# Nanobody variants against a TF-B3 domain-containing protein from Ficus carica

Target sequence: MSLILSSKALTGNDLKERFTVPTMWLDENWPEIGYNCKIELKVVHQVTMDIDKCYKFVLSTRDGTYKKPVFECKGWQQFVKDNDLHVDDVVYFGKKEGQNHYTIMVERKYV

Starting nanobody (the binder), numbered sequentially along the chain: QVQLQESGGGLVQTGGSLRLSCKASGRTSSIYYMAWSRQAPGKQREFVASISAKSGRTYYSGSVKGRFTVSRDNAKETVYLQMNDLKPEDSAVYYCAALEFRRLGRKPVVTEYWGRGTQVTVSS

In silico complex, binder last:
């Protein structure tokens, strides 16, 4: 079974607090969400394939067109810490149809 | 397009060791991770260990950390699971899995492949 993923190279700001979600991600594999909303996403790290050990990312939208959505600090920062993420590491993110969780995968810039 | 063949399972006494092998064949150049999972009767399949094909970075479930070691021989496209200090609760069918990562144009695509499994039985 194949899964198409959206990707982003991590910035310093992504690592410090909230992960800024690229707008292009919202066009493909994302839930319908209005403005000024928060929704909790179940996120499984692909390399573990362990649904029982998932992260909870809170996707938060802002008012209007001025601000990109974010993953709030708590769940995202736990993922950053657990995986020792650095600037320019690439995260891949997506969801298969029929599953109730999202998949995240990391490609390291440095081995 | 990728085939996985496990071997090395068997019967062993508590405290013993086994080494599982998983050979990948077919389109293996795009394999990004290989992993071991296991399933005991009446239980859900659970993650055991994985290894990145590129970096060699490994991940372990808490239940096996310190006892099991995953490794890879890139020349033979084979992943190993060295299982030491085996306990009866380690008894299960062990499955090899591979994650293929390809770019179709600019879209990254991940595909999962699974082997048929090999039985490990640990007697008390």
């Amino acid at each position: 079974m194949s899964l198409i993923l959206s990707s982003k190279a991590l910035t310093g700001n992504d690592l410090k607090e909230r992960f800024t979600v690229p707008t292009m991600w919202l066009d493909e594999n994302w839930p319908e969400i209005g403005y000024n909303c928060k929704i909790e996403l179940k996120v499984v790290h692909q390399v573990t394939m362990d649904i029982d050990k998932c992260y909870k990312f809170v996707l938060s939208t802002r008012d209007g067109t001025y601000k990109k959505p974010v993953f709030e600090c708590k769940g995202w920062q736990q993922f950053v810490k657990d995986n020792d993420l650095h600037v320019d590491d690439v995260v891949y993110f997506g969801k298969k149809e029929g599953q109730n969780h999202y998949t995240i995968m990391v490609e390291r810039k440095y081995v | 397009q990728v085939q996985l063949q496990e071997s090395g399972g068997g019967l062993v006494q508590t405290g013993g060791s086994l080494r599982l092998s998983c050979k990948a064949s077919g389109r293996t150049s795009s394999i990004y991770y290989m992993a071991w999972s296991r399933q005991a009767p009446g239980k859900q399949r659970e993650f055991v260990a994985s290894i990145s094909a590129k970096s060699g970075r490994t991940y372990y479930s808490g239940s096996v950390k310190g006892r099991f070691t995953v490794s890879r021989d890139n020349a033979k496209e084979t992943v190993y699971l060295q299982m030491n200090d085996l306990k009866p609760e380690d008894s299960a069918v062990y499955y090899c899995a591979a994650l293929e990562f390809r770019r179709l144009g600019r879209k990254p695509v991940v595909t999962e492949y699974w082997g048929r499994g090999t039985q490990v039985t640990v007697s008390s």

All structures and binding outcomes were predicted from models of the complex, and none was measured.

## S55D/P108L

The first mutant changed binder Ser55 in CDR2 and Pro108 in CDR3. Neither had assignable contacts, because the starting design could not be placed reliably on the target.

According to the prediction, S55D/P108L held the target better, and it became the current lead. Asp55 formed a salt bridge with target Arg108 and touched target Val111. Leu108 lay against target Tyr92 and made a main-chain hydrogen bond with target Leu5. Replacing proline frees a backbone NH, which may have helped the loop pair with this strand.

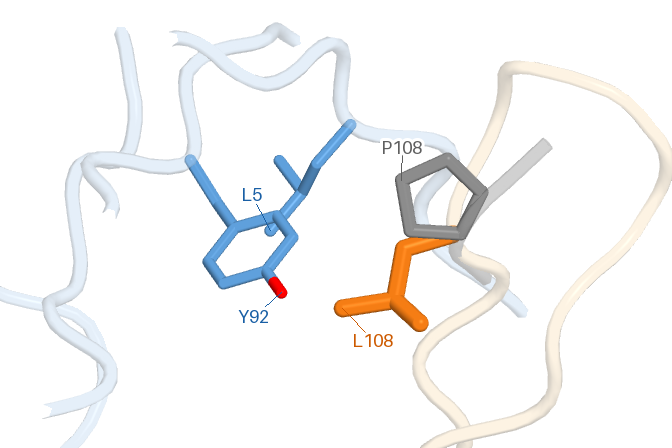
P108L is shown with target Leu5 and Tyr92, with the old side chain gray, the new one orange and target residues blue. Here and below, any dashes link polar atoms that lie close in one sampled model; the description keeps to bonds found in a majority of the models.

## Y32R/R57Y/T111L

Binder Tyr32 in CDR1 only grazed target residues 106 to 108, Arg57 in CDR2 sat against the like-charged target Arg108, and Thr111 in CDR3 hydrogen-bonded to target Ser2.

The variant was predicted to bind more strongly and replaced the current lead. Arg32 formed a salt bridge with target Glu107, Tyr57 rested on target Arg108, and Leu111 met target Met1. The pose shifted: binder Asp55 traded its salt bridge for a hydrogen bond to the backbone of target Arg108, and binder Tyr59 gained hydrogen bonds to target His45 and Asn83. Better charge matching probably contributed.

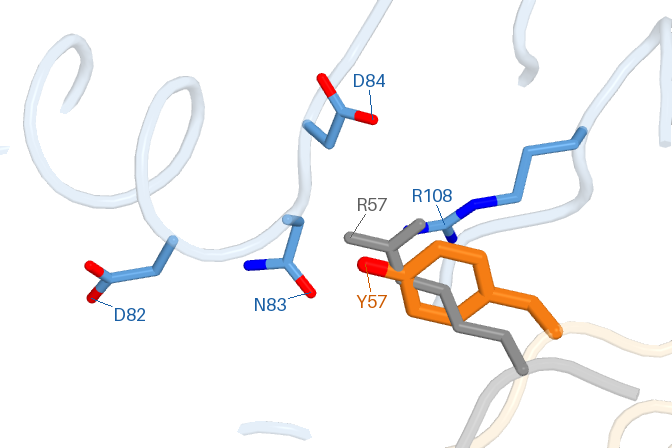
R57Y is shown with target Asp82, Asn83, Asp84 and Arg108.

## Y33V/D55E/L108V

Binder Tyr33 in CDR1 contacted target Val47 and Met105 and hydrogen-bonded to the backbone of target Val106. Binder Asp55 held target Arg108, while Leu108 now paired with target Ile4.

Predicted binding was sharply down, and the current lead was kept. Val33 scarcely reached target Val47, and Glu55 left target Arg108 for Val111, whereas Val108 preserved its contacts. Losing the aromatic ring and lengthening the acid were the likelier causes.

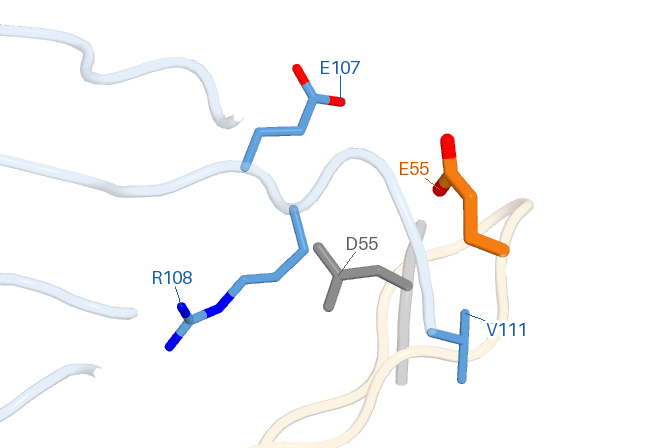
D55E is shown with target Glu107, Arg108 and Val111.

## Y33F/K54R

This mutant removed the hydroxyl of binder Tyr33, which bonded to target Val106, and replaced Lys54 in CDR2, which only brushed target Glu107.

The sequence containing Y33F/K54R bound more tightly in the model and became the current lead. Phe33 lay against target Val47 and Glu107, and Arg54 formed a salt bridge with that glutamate. In the binder framework, Ser37 and Arg45 gained polar contacts with target Asp50. The ring apparently sufficed without its hydroxyl, and arginine's longer reach may have secured the charge pair.

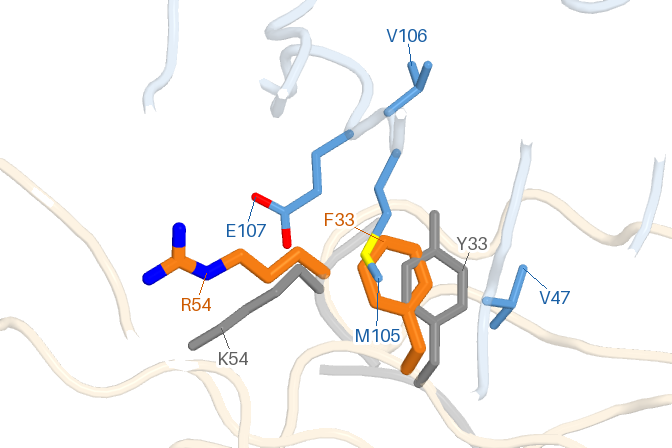
Y33F and K54R are shown with target Val47, Met105, Val106 and Glu107.

## Y59L/L99P/L108E

Binder Tyr59 in CDR2 touched target His45 and hydrogen-bonded to target Asn83 and Arg108. In CDR3, Leu99 contacted target Val47, Thr48 and Met105, and Leu108 was again beside target Leu5 and Tyr92.

With these changes in place, the binder was expected to bind far worse, so the current lead stood. No reliable pose emerged. A lost hydroxyl, a backbone constrained by proline and a charge at a nonpolar contact could each have contributed.

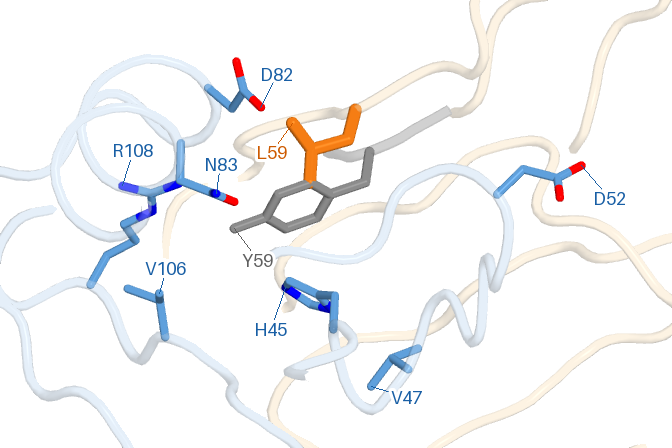
Y59L is shown with target residues including His45, Asn83 and Arg108.

## R54L/Y59W

The changes replaced binder Arg54, the salt-bridge partner of target Glu107, and Tyr59, which bonded to target Asn83 and Arg108.

R54L/Y59W appeared to leave predicted affinity much lower and was not carried forward. Leu54 made little contact with target Glu107, and Trp59 touched target His45 and Val47 without tyrosine's hydrogen bonds. Nonpolar bulk seemed a poor substitute for these polar links.

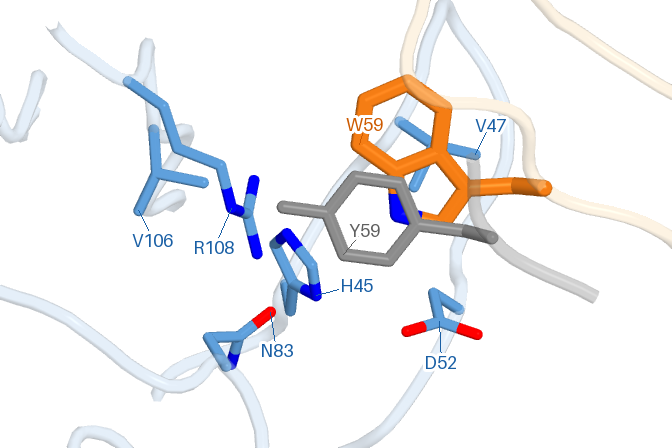
Y59W is shown with target residues including His45, Val47, Asn83 and Arg108.

## L99S/L104R/R106S

All three changes fell in CDR3. Binder Leu99 lay against target Val47, Thr48 and Met105, Leu104 had no persistent partner, and Arg106 touched target Met24.

According to the prediction, the mutant held the target better, and it became the current lead. Ser99 hydrogen-bonded to the backbone of target Val47, and binder Tyr59 settled against target Asn83. A small polar residue may have suited this backbone site. Arg104 and Ser106 made no lasting contacts, leaving their contribution unexplained.

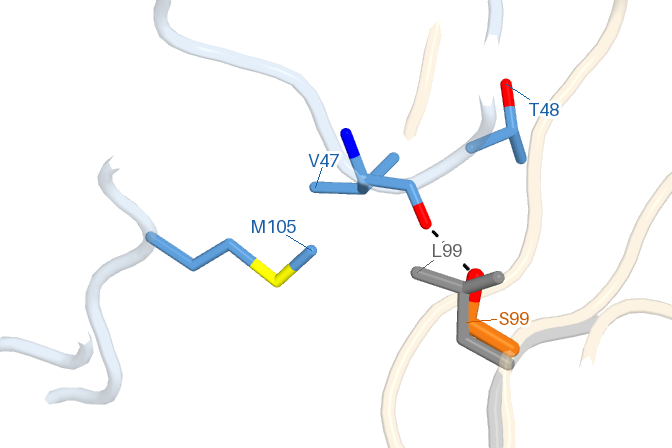
L99S is shown with target Val47, Thr48 and Met105.

## S99D/K107R

Binder Ser99 bonded to the backbone of target Val47. Lys107 in CDR3 rested on target Ile4 and formed a salt bridge with target Asp27.

The variant was predicted to bind far less strongly than the current lead, which was retained. The complex could not be modelled with confidence. Aspartate may have been disfavored because it adds charge near nonpolar residues and cannot donate a hydrogen bond as serine does, although K107R could also have contributed.

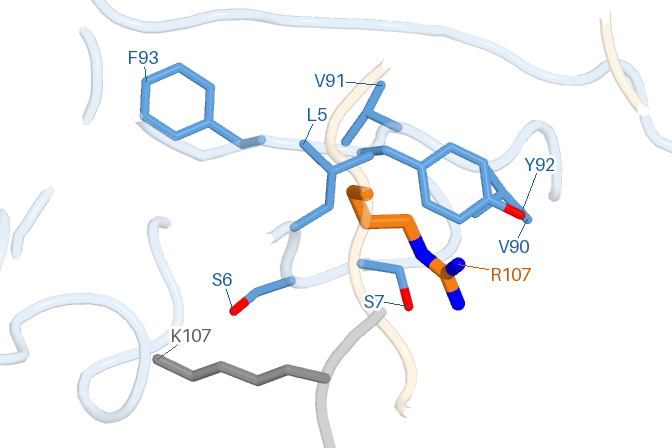
K107R is shown overlaid on the earlier design's pose, with target residues including Leu5, Ser6 and Tyr92.

## R54P/V110A

Binder Arg54 paired with target Glu107. Val110 in CDR3 made a main-chain hydrogen bond with target Leu3 and nestled against target Leu3 and Leu5.

Computed binding fell steeply, and the mutant was set aside. Pro54 had no stable target contact, while Ala110 kept the main-chain bond but lost the side-chain packing. Binder Tyr59 also released target Asn83. Both the missing charge pair and the thinner hydrophobic contact probably mattered.

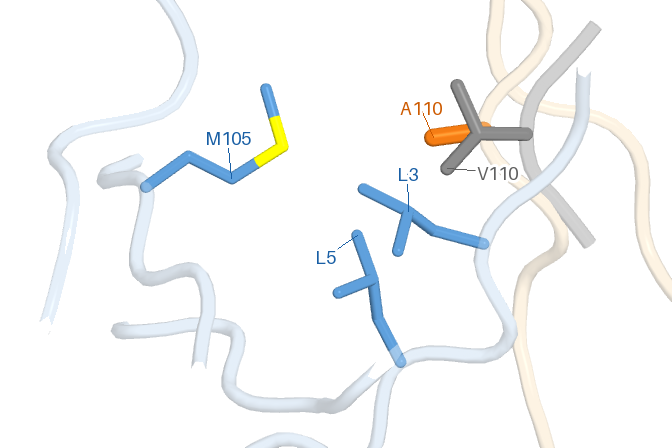
V110A is shown with target Leu3, Leu5 and Met105.

## R54K/D55Y

This mutant restored lysine in place of binder Arg54, the partner of target Glu107, and replaced Asp55, which bonded to the backbone of target Arg108.

The sequence bound much more loosely in the model, leaving the current lead unchanged. Lys54 again hardly reached target Glu107, and Tyr55 lay on target Glu107 and Lys109 without the backbone bond. Positive charge alone seemed insufficient at position 54, though the bulky neighbor confounded the comparison.

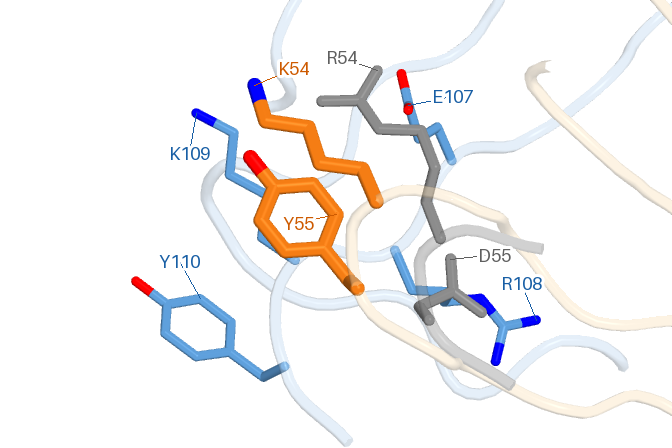
R54K and D55Y are shown with target Glu107, Arg108, Lys109 and Tyr110.

## D55K/A97S/L108V

Binder Asp55 held target Arg108, Ala97 at the base of CDR3 grazed target Thr48, and Leu108 adjoined target Leu5 and Tyr92.

With these changes, the binder was expected to bind far worse, and the current lead stayed. Lys55 left target Arg108 for Val111, whereas Ser97 and Val108 kept their predecessors' contacts. Charge reversal near the target's Arg108 and Lys109 was the most plausible cause.

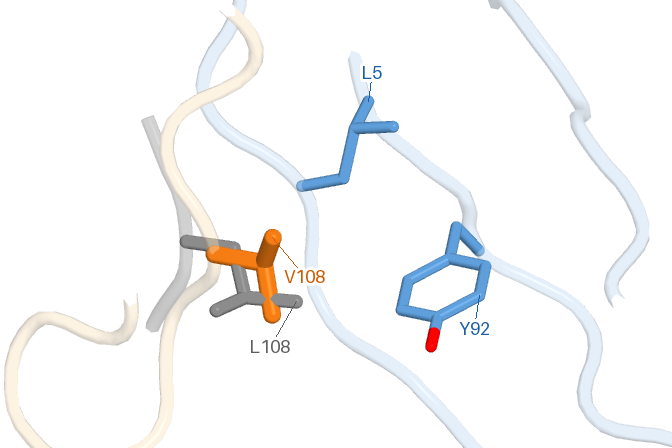
L108V is shown with target Leu5 and Tyr92.

## D55N/Y59R/L108D

Binder Asp55 and Tyr59 both bonded to target Arg108, with Tyr59 also engaging target His45 and Asn83. Binder Leu108 lay against target Tyr92.

Predicted affinity appeared much lower, and the changes were dropped. Asn55 bonded to the backbone of target Arg108 and Lys109, Arg59 bonded to target Asn83 and formed a salt bridge with target Asp52, and Asp108 kept leucine's partners. However, binder Phe33 and Ser99 both lost target Val47. The new polar contacts perhaps failed to offset this loss and a charge placed against target Tyr92.

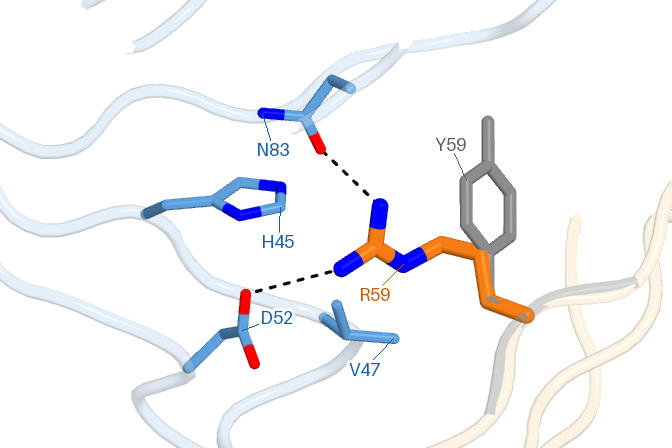
Y59R is shown with target His45, Val47, Asp52 and Asn83, with the old binder overlaid on the new pose.

## S99L/K107L

Leucine replaced binder Ser99, which bonded to target Val47, and Lys107, which contacted target Ile4 and Asp27.

According to the prediction, S99L/K107L held the target far less well, so the current lead remained. Leu99 touched target Thr48 and Leu107 touched target Leu3, but the hydrogen bond and salt bridge were gone. Because earlier leads had tolerated Leu99, the loss of Lys107 may have weighed more.

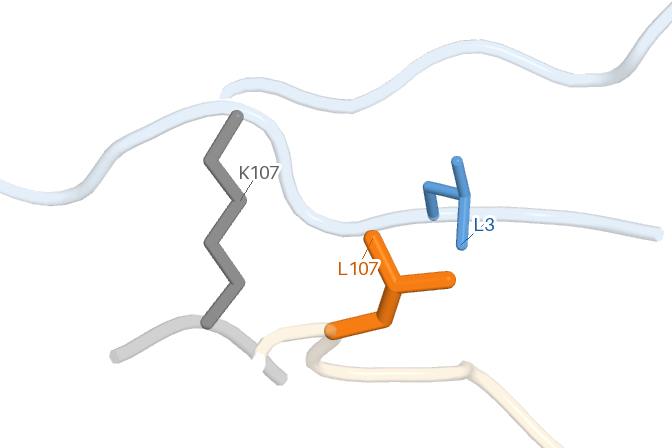
K107L is shown with target Leu3, with the old binder overlaid on the new pose.

## K107R/L108I/E112I

In CDR3, binder Lys107 paired with target Asp27, and Leu108 adjoined target Leu5 and Tyr92. Binder Glu112 rested on target Thr48 and Met49 and bonded to the latter's backbone.

The variant was predicted to bind far less strongly and was not adopted. Arg107 stayed on target Ile4 but exchanged the salt bridge for a hydrogen bond to target Ser6. Ile108 kept its contacts, and Ile112 retained its packing but bonded to the main chain of target Met1 instead of Met49. Losing the original polar links probably outweighed the new ones.

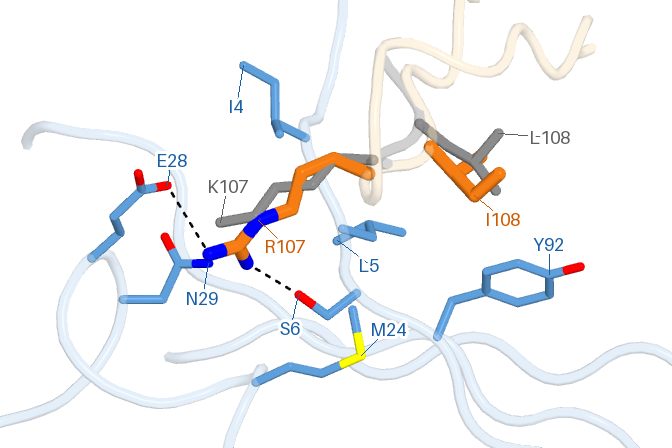
K107R and L108I are shown with target residues including Ile4, Leu5, Ser6 and Tyr92.

## Y57P/Y59I/L108F

Binder Tyr57 lay on target Arg108, Tyr59 engaged target His45, Asn83 and Arg108, and Leu108 touched target Leu5 and Tyr92.

Computed binding was sharply down, and the current lead was kept. Pro57 contacted target Arg108 and Val111, Ile59 reached only target Val47, and Phe108 retained leucine's partners. Binder Asp55 also lost its backbone bond, suggesting that the CDR2 hydrogen-bond network had come apart.

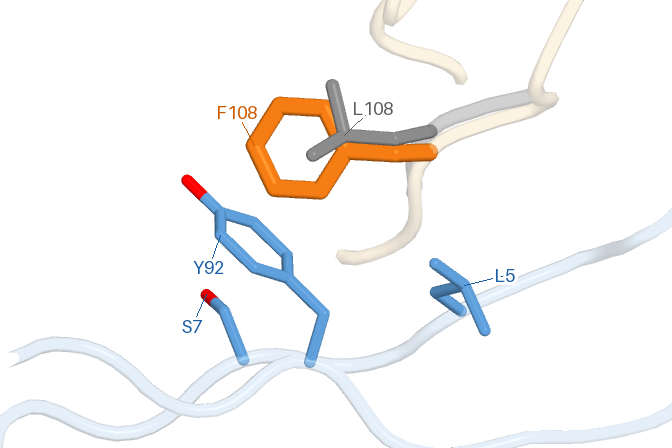
L108F is shown with target Leu5, Ser7 and Tyr92.

## F33E/Y57Q

Binder Phe33 covered target Val47 and Met105, while Tyr57 rested on target Arg108.

The sequence containing F33E/Y57Q bound far more loosely in the model and was not retained. It yielded no dependable pose. Both rings were lost, and a carboxylate probably fitted poorly on the hydrophobic patch that Phe33 had covered.

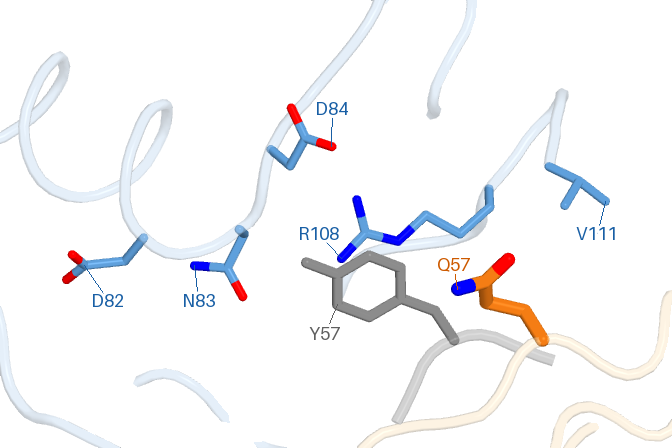
Y57Q is shown with target residues including Asn83, Asp84 and Arg108.

## Y32R/Y33F/K54R/S55D/R57Y/L99S/L104R/R106S/P108L/T111L

The best design overall was the lead established by L99S/L104R/R106S. It had a confidently modelled interface and was predicted to bind far better than the start.

Final sequence: QVQLQESGGGLVQTGGSLRLSCKASGRTSSIRFMAWSRQAPGKQREFVASISARDGYTYYSGSVKGRFTVSRDNAKETVYLQMNDLKPEDSAVYYCAASEFRRRGSKLVVLEYWGRGTQVTVSS

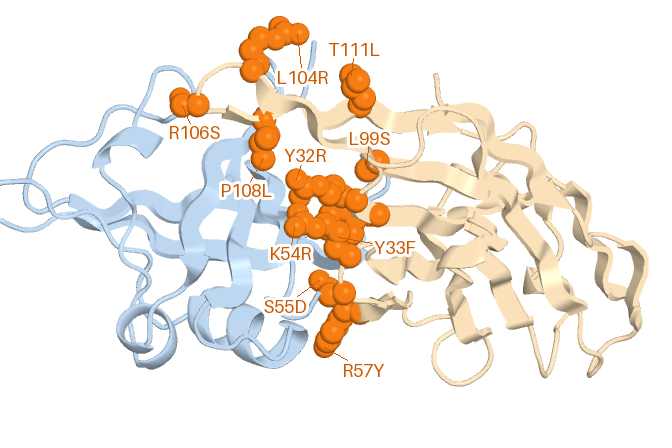
The whole final complex is shown with the target pale blue, the binder pale orange and side chains differing from the start as orange spheres.

## What the predictions favored on this target

Every mutant combined changes, so individual preferences remained inferences. Around target Glu107 and Arg108, the predictions favored arginines at binder positions 32 and 54, a short acid at 55, and tyrosines at 57 and 59, the latter also bonding to target Asn83. Around target Val47, they favored an aromatic ring at binder position 33 and a small hydrogen-bonding residue at 99.

Along the target's N-terminal segment, binder Leu108 and Val110 combined main-chain pairing with hydrophobic contact, Phe101 covered target Leu5, Tyr92 and Met105, and Lys107 reached target Asp27. Binder Glu112 and the framework residues Ser37, Arg45, Phe47 and Trp114 engaged the target loop spanning Thr48 to Asp52.

The models argued against acids at binder positions 33, 99 and 108, proline at the contact positions tested, and a smaller residue at 110. Every mutant that replaced Arg54, Asp55, Tyr59 or Lys107 was predicted to bind far worse, even when the substitute carried the same charge.